Biochemist: The target is the PH domain listed under the guanine nucleotide-binding protein alpha-3 subunit of Dictyostelium discoideum, and the binder is a nanobody.

Target: RETLRAYLSKKGHVVKNWKLRLFVLKPGSSYMEYFVDETKEQQHLPQGRVPLYGTRVMEYVYNSNNNPREFCLSVETENKNWIISTGSKAQQLEWIEAIKHAIE

Starting nanobody: QVQLVESGGGLVQAGGSLTLSCVASGRINEGLGLGWFRQAPGKEREFVAAIIFVERTTNYADSVKGRFTISRDDAKNTVYLQMNSLKPEETAVYYCAALRRPSDGPTVSDVKYWGQGTQVTVSS

Structure prediction before any mutation:
Amino acid sequence: RETLRAYLSKKGHVVKNWKLRLFVLKPGSSYMEYFVDETKEQQHLPQGRVPLYGTRVMEYVYNSNNNPREFCLSVETENKNWIISTGSKAQQLEWIEAIKHAIE
Amino acid sequence: QVQLVESGGGLVQAGGSLTLSCVASGRINEGLGLGWFRQAPGKEREFVAAIIFVERTTNYADSVKGRFTISRDDAKNTVYLQMNSLKPEETAVYYCAALRRPSDGPTVSDVKYWGQGTQVTVSS
């Protein structure tokens, strides 16, 4: 499988707004990394990591009257949940399948 | 590989309107957004409008703000450019562009894939 690499939005942990991040999922990795931008990726300075062991990934319905987000997914761990918005149904499904494969 | 197919160009009188369409196909799943650029004879290709899919944000060149509107049909992987109150100086080839990176004012260096272009001619 190929490395998946895309700008996606995630809900912030501390400030709970949507943040655009460059997500990178490499085959065989036990985590998925996200970066502020390409410069931080090149510097190997991720903004965060999503662990893939002991996690669940699923489609997520984000309800907001003022700021709707379609094509979301969640990655749930014991300590932290990431809510990630994608740009299309196809992108949502591709990322869910890739993450599920990496978990297994 | 992303393929971009523009349509809707043509001849229109000054003050008139046109709607351009761009249909994207291929591996658009990695797509950040689409935009429109234009190139008049003897001039450099210049930014017109862009939409970032995930953020649903739109950006416009100052010269077209208030007259042009970019929108997306998520179900059809299609982006539209509604051009109102057209001026003769807006005669150009209009290109659909797949964006490489986020930018409030994309330049040609921010484009990953180009369409073949569609001619818009605005007569006096």
């Amino acid at each position: 499988r190929e490395t998946l690499r895309a700008y996606l939005s995630k809900k912030g942990h501390v400030v709970k707004n949507w943040k655009l991040r460059l997500f990178v999922l490499k085959p065989g990795s036990s985590y998925m990394e996200y970066f502020v931008d390409e410069t931080k990726e090149q510097q190997h300075l991720p903004q965060g990591r999503v662990p893939l062991y002991g996690t669940r990934v699923m489609e997520y319905v984000y309800n907001s009257n003022n700021n709707p987000r379609e094509f979301c997914l969640s990655v749930e761990t014991e300590n932290k949940n990431w809510i990630i918005s994608t740009g299309s149904k196809a992108q949502q499904l591709e990322w869910i399948e890739a993450i599920k494969h990496a978990i297994e | 590989q992303v393929q971009l197919v523009e349509s809707g160009g043509g001849l229109v009188q000054a003050g008139g309107s046109l709607t351009l369409s761009c249909v994207a196909s291929g591996r658009i799943n990695e797509g950040l957004g689409l935009g429109w650029f234009r190139q008049a004879p003897g001039k450099e290709r210049e930014f017109v409008a862009a939409i970032i899919f995930v953020e649903r944000t739109t950006n416009y060149a100052d010269s077209v703000k208030g007259r042009f509107t970019i929108s997306r049909d998520d179900a059809k992987n299609t982006v539209y450019l509604q051009m109102n109150s057209l001026k003769p100086e807006e005669t150009a080839v209009y290109y659909c562009a797949a964006l490489r990176r986020p930018s409030d004012g994309p330049t040609v260096s921010d484009v990953k894939y180009w369409g073949q272009g569609t001619q818009v001619t605005v007569s006096s």

Where is the site?

Structural biologist: It spans target strands carrying Tyr7, Leu8, Ser9 and Leu20, loops carrying Arg69, Glu70, Thr86 and Gly87, and helical residues Glu38, Gln91 and Glu94. Numbering is sequential along each chain, with no antibody scheme. All structures and outcomes here are computed predictions, not measurements.

Biochemist: What does F53L do? The binder's Phe53, in CDR2, only grazes target Gly87.

Structural biologist: The model rates the mutant far less likely to bind than the starting design. It cannot place the binder confidently, and so light a contact hardly explains that.

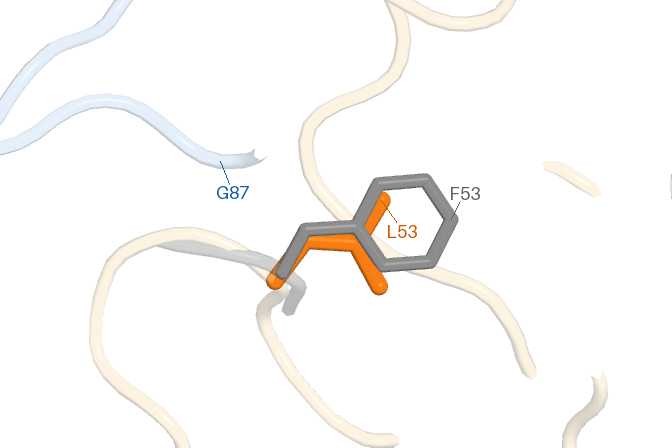
F53L beside target Gly87, with the old side chain gray, the new one orange and target residues blue. The close-ups each come from a single predicted structure, whose polar contacts are dashed; some don't hold up in repeat predictions, and the text doesn't count them.

Biochemist: And N29K together with F53L? Asn29 in CDR1 rests against target Gln91, hydrogen-bonds to it through the backbone, and also bonds to target Glu94.

Structural biologist: Predicted binding is again far less likely, with no reliable pose. F53L does that alone, so the lysine's effect is unclear.

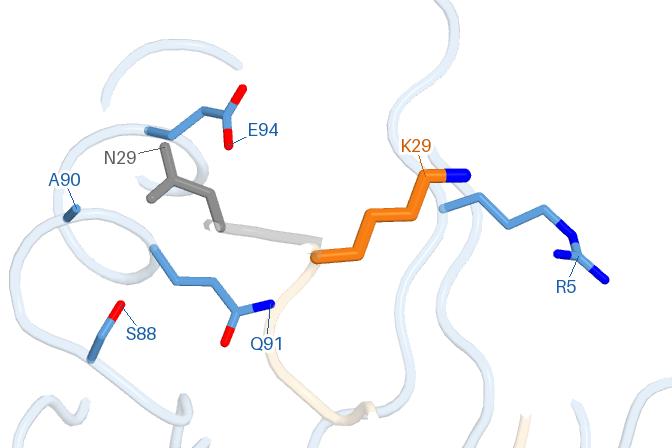
N29K laid onto the earlier design's pose, with target Arg5, Gln91 and Glu94.

Biochemist: What about G31L? Gly31 in CDR1 has no consistent contact with the target.

Structural biologist: This mutant is more likely to bind, by the model, and becomes the parent, the design that changes are made from and compared with. Leu31 makes no lasting contact either. Replacing a flexible glycine may steady the loop, but that is an inference.

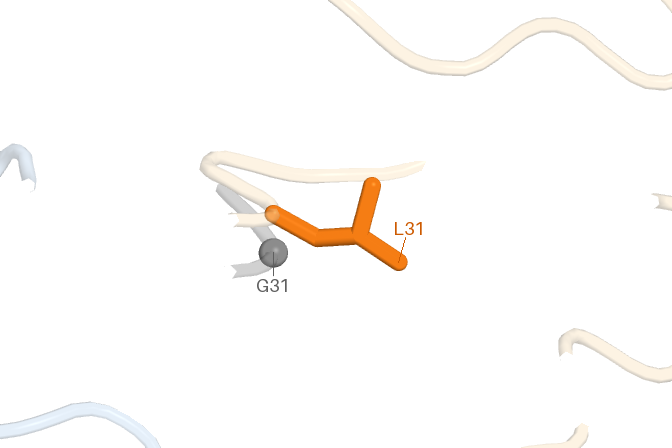
G31L, with no target residue close enough to draw.

Biochemist: How does V54N fare? Val54 in CDR2 nestles against target Leu8, Ser9, Leu20 and Thr86, with a backbone hydrogen bond to Arg69.

Structural biologist: Its modelled chance of binding falls below the parent's. Asn54 keeps those contacts and adds hydrogen bonds to target Ser9 and the Ser85 backbone. Those may not repay the cost of stripping water from an amide in a partly hydrophobic spot.

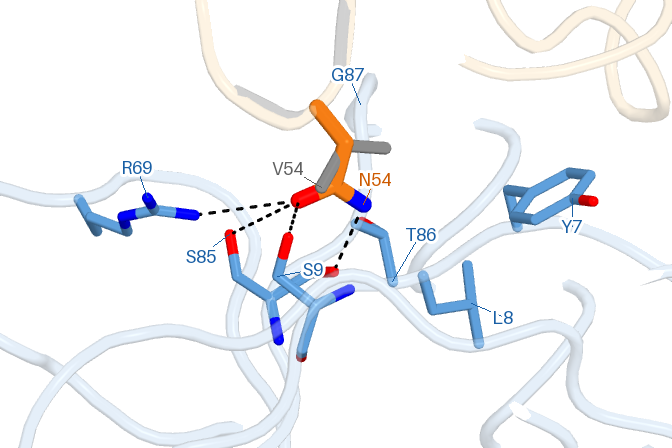
V54N among target Leu8, Ser9, Arg69, Ser85 and Thr86.

Biochemist: What does F53L do with Leu31 present? Phe53 still just brushes target Gly87.

Structural biologist: The model finds it less likely to bind. Leu53 has no stable contact, Asn29 loses target Gln91, and Val54 loses target Ser9. Salt bridges form from the binder's Glu30 and Lys112 to target Arg5 and Glu38, respectively. Such scattered shifts suggest that the phenyl ring helps position the binder's loops.

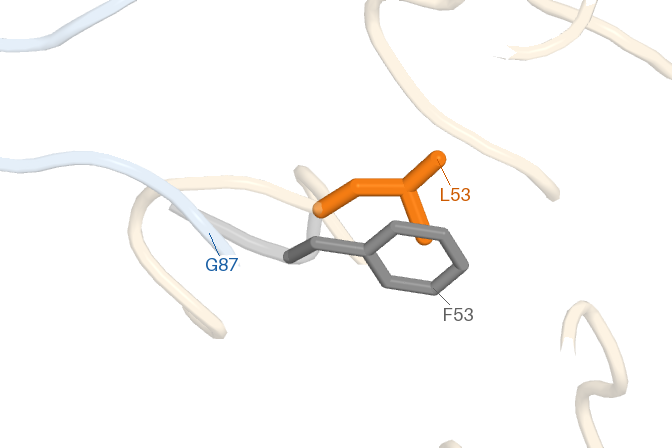
F53L in the Leu31 parent, beside target Gly87.

Biochemist: Take F53R with R56K. Besides Phe53's light touch on target Gly87, Arg56 in CDR2 forms a salt bridge with target Glu70.

Structural biologist: That pair is predicted to be far less likely to bind. Arg53 skims target Gln91, while Lys56 merely skims Gly87, without the bridge. Asn29 and Val54 lose the same contacts as with Leu53, which hints at the missing ring, though the changes cannot be separated here.

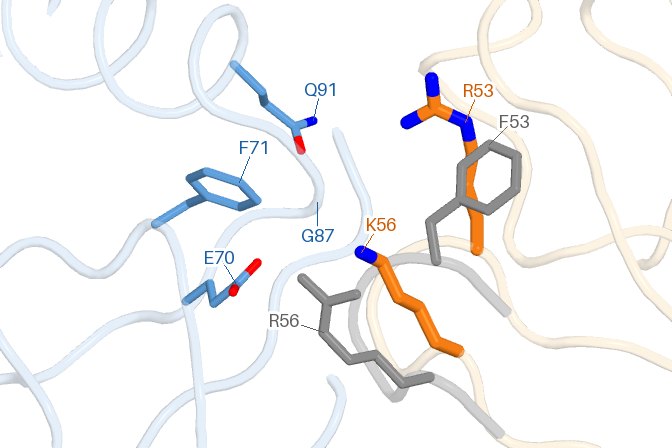
R56K and F53R with target Glu70, Phe71, Gly87 and Gln91.

Biochemist: And V54I, adding a carbon to the valine that sits against target Leu8, Ser9, Leu20 and Thr86?

Structural biologist: Binding becomes less likely in the model. Ile54 keeps target Leu8, Leu20 and Thr86, but loses Ser9 and the backbone bond to Arg69. Hydrophobicity is apparently not enough; the extra bulk may push the backbone out of place.

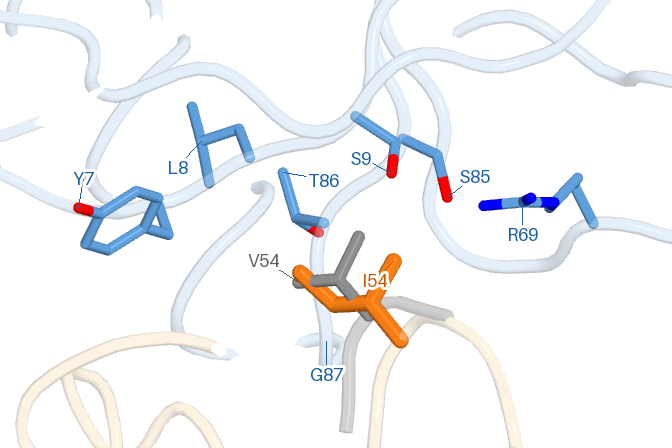
V54I among target Leu8, Ser9, Arg69 and Thr86.

Biochemist: What about P102Y? Pro102 in CDR3 lies against target Tyr7 and Leu20.

Structural biologist: The predicted likelihood of binding drops sharply. Tyr102 only grazes target Leu20. In CDR1, Arg27 loses its salt bridge to target Glu2 and Asn29 loses Gln91, while Glu30 pairs with target Arg5. Proline's compact, rigid ring probably fits this patch in a way tyrosine cannot.

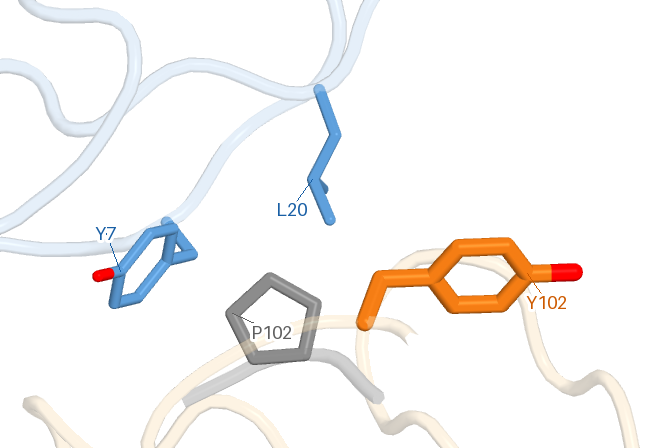
P102Y with target Tyr7 and Leu20.

Biochemist: Suppose R56E comes with P102A, changing the partner of target Glu70 and the ring on target Tyr7 and Leu20.

Structural biologist: By the model, that mutant is much less likely to bind, and its placement is uncertain. Glu56 could repel target Glu70, and alanine offers less surface and rigidity than proline. Either or both could be responsible.

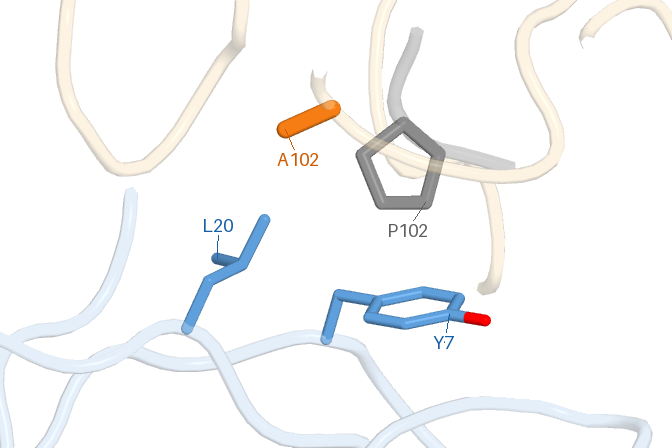
P102A with target Tyr7 and Leu20.

Biochemist: How about F53H, a different ring for the one brushing target Gly87?

Structural biologist: It comes out far less likely to bind in the prediction. His53 holds no regular contact, and once more Asn29 loses target Gln91 and Val54 loses target Ser9. A smaller, polar ring seems unable to supply phenylalanine's support.

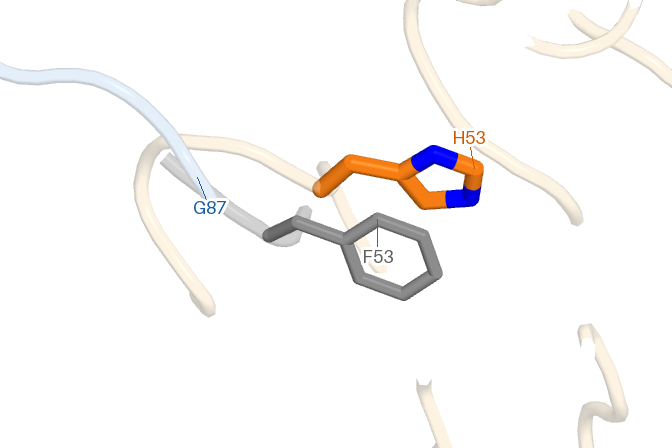
F53H beside target Gly87.

Biochemist: And V54G with R100H? Val54 fills the spot by target Leu8 and Thr86, while Arg100 in CDR3 only just reaches target Tyr7 and Glu38.

Structural biologist: The model makes binding far less likely and settles on no dependable arrangement. Glycine removes the valine's packing, a plausible cause, but the histidine may contribute.

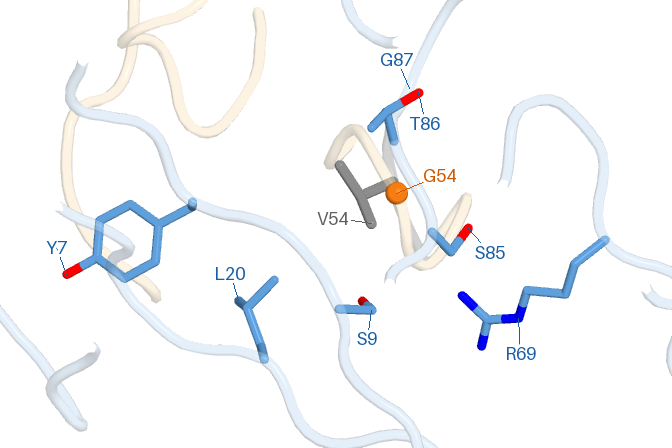
V54G with target Ser9, Leu20, Arg69 and Thr86.

Biochemist: What happens with E55P? In the parent, Glu55 of CDR2 hydrogen-bonds to target Ser9, leans on Leu20 and forms a salt bridge with Arg69.

Structural biologist: Modelled binding is much less likely. No trustworthy pose emerges. Proline lacks the carboxylate for both polar links, and it may also distort the loop.

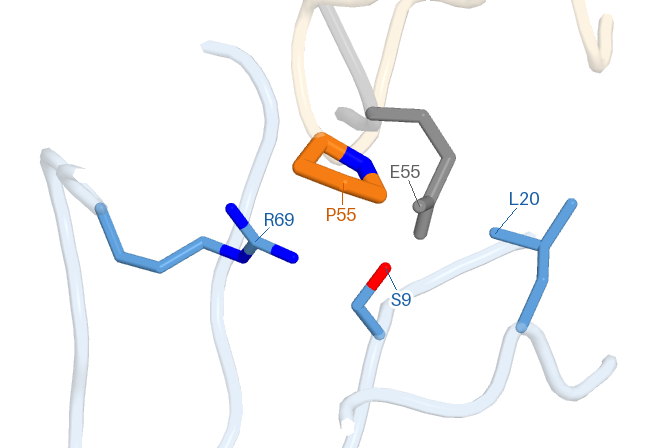
E55P with target Ser9, Leu20 and Arg69.

Biochemist: What of R56G with R100F? Arg56 bridges to target Glu70, and Arg100 grazes target Tyr7 and Glu38.

Structural biologist: Compared with the parent, the model judges it less likely to bind. Phe100 gains a backbone hydrogen bond to target Tyr7 and rests on Glu38, but Gly56 has no persistent contact. Asn29 also loses target Gln91, and Val54 loses target Leu8. The missing salt bridge may outweigh the gains, though neither change is isolated.

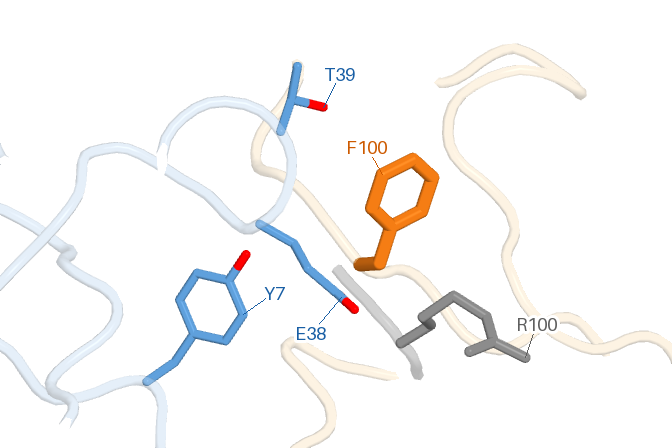
R100F with target Tyr7, Glu38 and Thr39.

Biochemist: And L32R? Leu32 in CDR1 sits against target Tyr7.

Structural biologist: Its chance of binding is far lower, by the model, and the complex is too uncertain to read contacts from. A long, charged side chain probably suits the hydrophobic patch around target Tyr7 and Leu20 poorly.

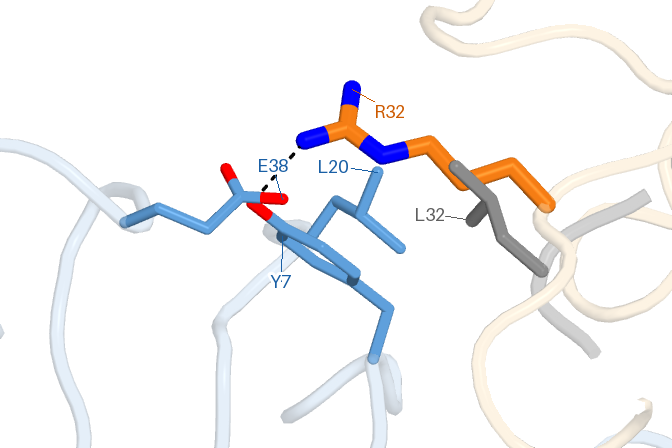
L32R with target Tyr7, Leu20 and Glu38.

Biochemist: Consider V54Y with E55H, replacing the valine on target Leu8 and Thr86 and the glutamate linked to target Ser9 and Arg69.

Structural biologist: Together they leave the binder far less likely to bind in the model, with no convincing placement. Tyrosine may crowd a spot where even isoleucine costs contacts, and histidine lacks the negative charge. Their shares are unknown.

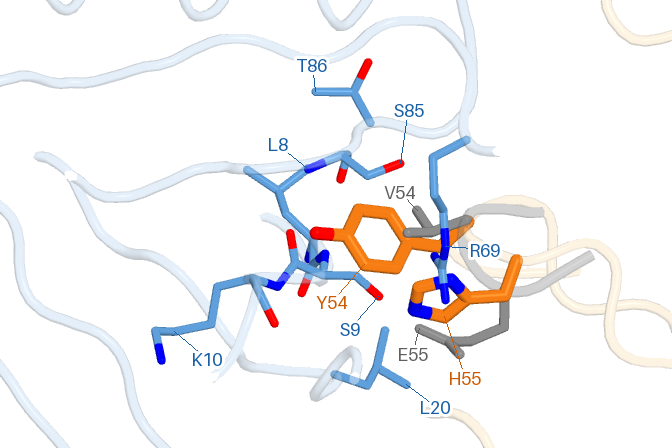
V54Y and E55H laid onto the earlier design's pose, with target Leu8, Ser9, Leu20, Arg69 and Thr86.

Biochemist: What about E55Y alone, at that residue touching target Ser9, Leu20 and Arg69?

Structural biologist: The prediction is for much less likely binding, again without a reliable pose. Tyrosine can pack and hydrogen-bond but cannot form the salt bridge. Every replacement here removes the charge, which suggests that it matters.

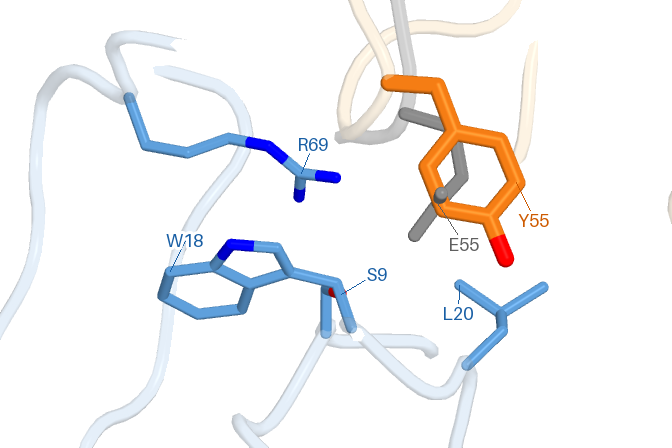
E55Y with target Ser9, Trp18, Leu20 and Arg69.

Biochemist: How does R56K do with R100I? The old arginines respectively bridge to target Glu70 and brush target Tyr7 and Glu38.

Structural biologist: The model rates this mutant more likely to bind, so it becomes the parent. Lys56 keeps the salt bridge this time, and Ile100 just grazes target Tyr7. Val54 gains target Ser85 while giving up Ser9 and Leu20. The contacts do not clearly explain the gain, and neither change can take the credit alone.

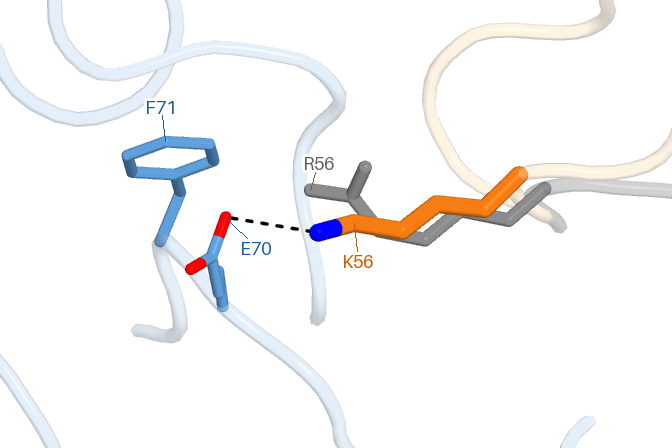
R56K with target Glu70 and Phe71.

Biochemist: And G105P? Gly105 in CDR3 makes no regular contact with the target.

Structural biologist: Binding is more likely than for the parent, by the model, and the change is kept. Pro105 has no consistent contact either. Proline restricts the backbone, so it may hold CDR3 in a suitable shape.

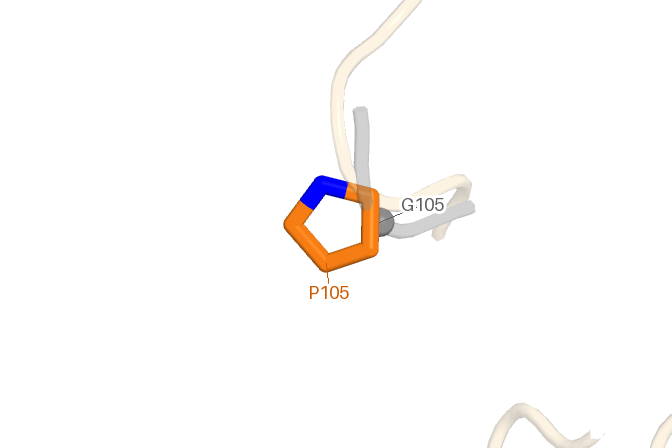
G105P, with no target residue near enough to draw.

Biochemist: Which design is best overall?

Structural biologist: The one carrying G31L, R56K, R100I and G105P. It is predicted to be far more likely to bind than the start, and its modelled interface is confident.

Final nanobody: QVQLVESGGGLVQAGGSLTLSCVASGRINELLGLGWFRQAPGKEREFVAAIIFVEKTTNYADSVKGRFTISRDDAKNTVYLQMNSLKPEETAVYYCAALIRPSDPPTVSDVKYWGQGTQVTVSS

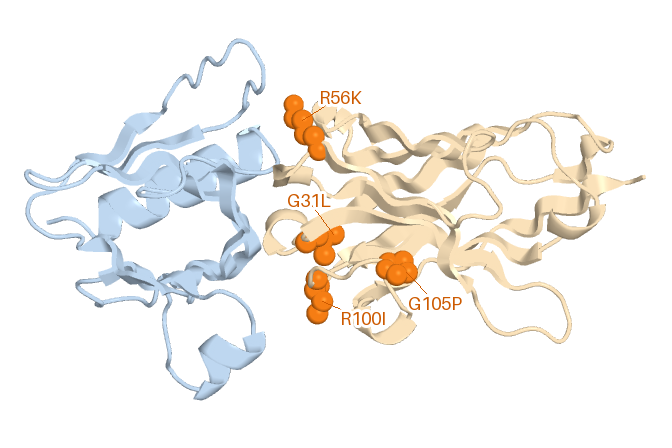
The whole final complex, with the target pale blue, the binder pale orange and the side chains that differ from the start as orange spheres.

Biochemist: So what does this target want from a binder?

Structural biologist: The predictions favor a closely fitted CDR2: phenylalanine at 53 by target Gly87, a small hydrophobic valine at 54 against target Leu8 and Thr86, glutamate at 55 for target Ser9 and Arg69, and probably a positive charge at 56 for target Glu70. They also favor the binder's Leu32 and Pro102 on the target's Tyr7 and Leu20 patch.

Around that core, the binder's Arg27 and Arg101 pair with target Glu2 and Glu38, respectively, Asn29 bonds to target Gln91 and Glu94, and framework Arg72 bonds to the target's Gly87 backbone, though no mutant isolates their value. Away from the contacts, the model prefers leucine at 31 and proline at 105 to glycine, perhaps for steadier loops.

The predictions argue against replacing the binder's Phe53, adding bulk or polarity at 54, losing the acid at 55, or putting arginine at 32 or tyrosine at 102.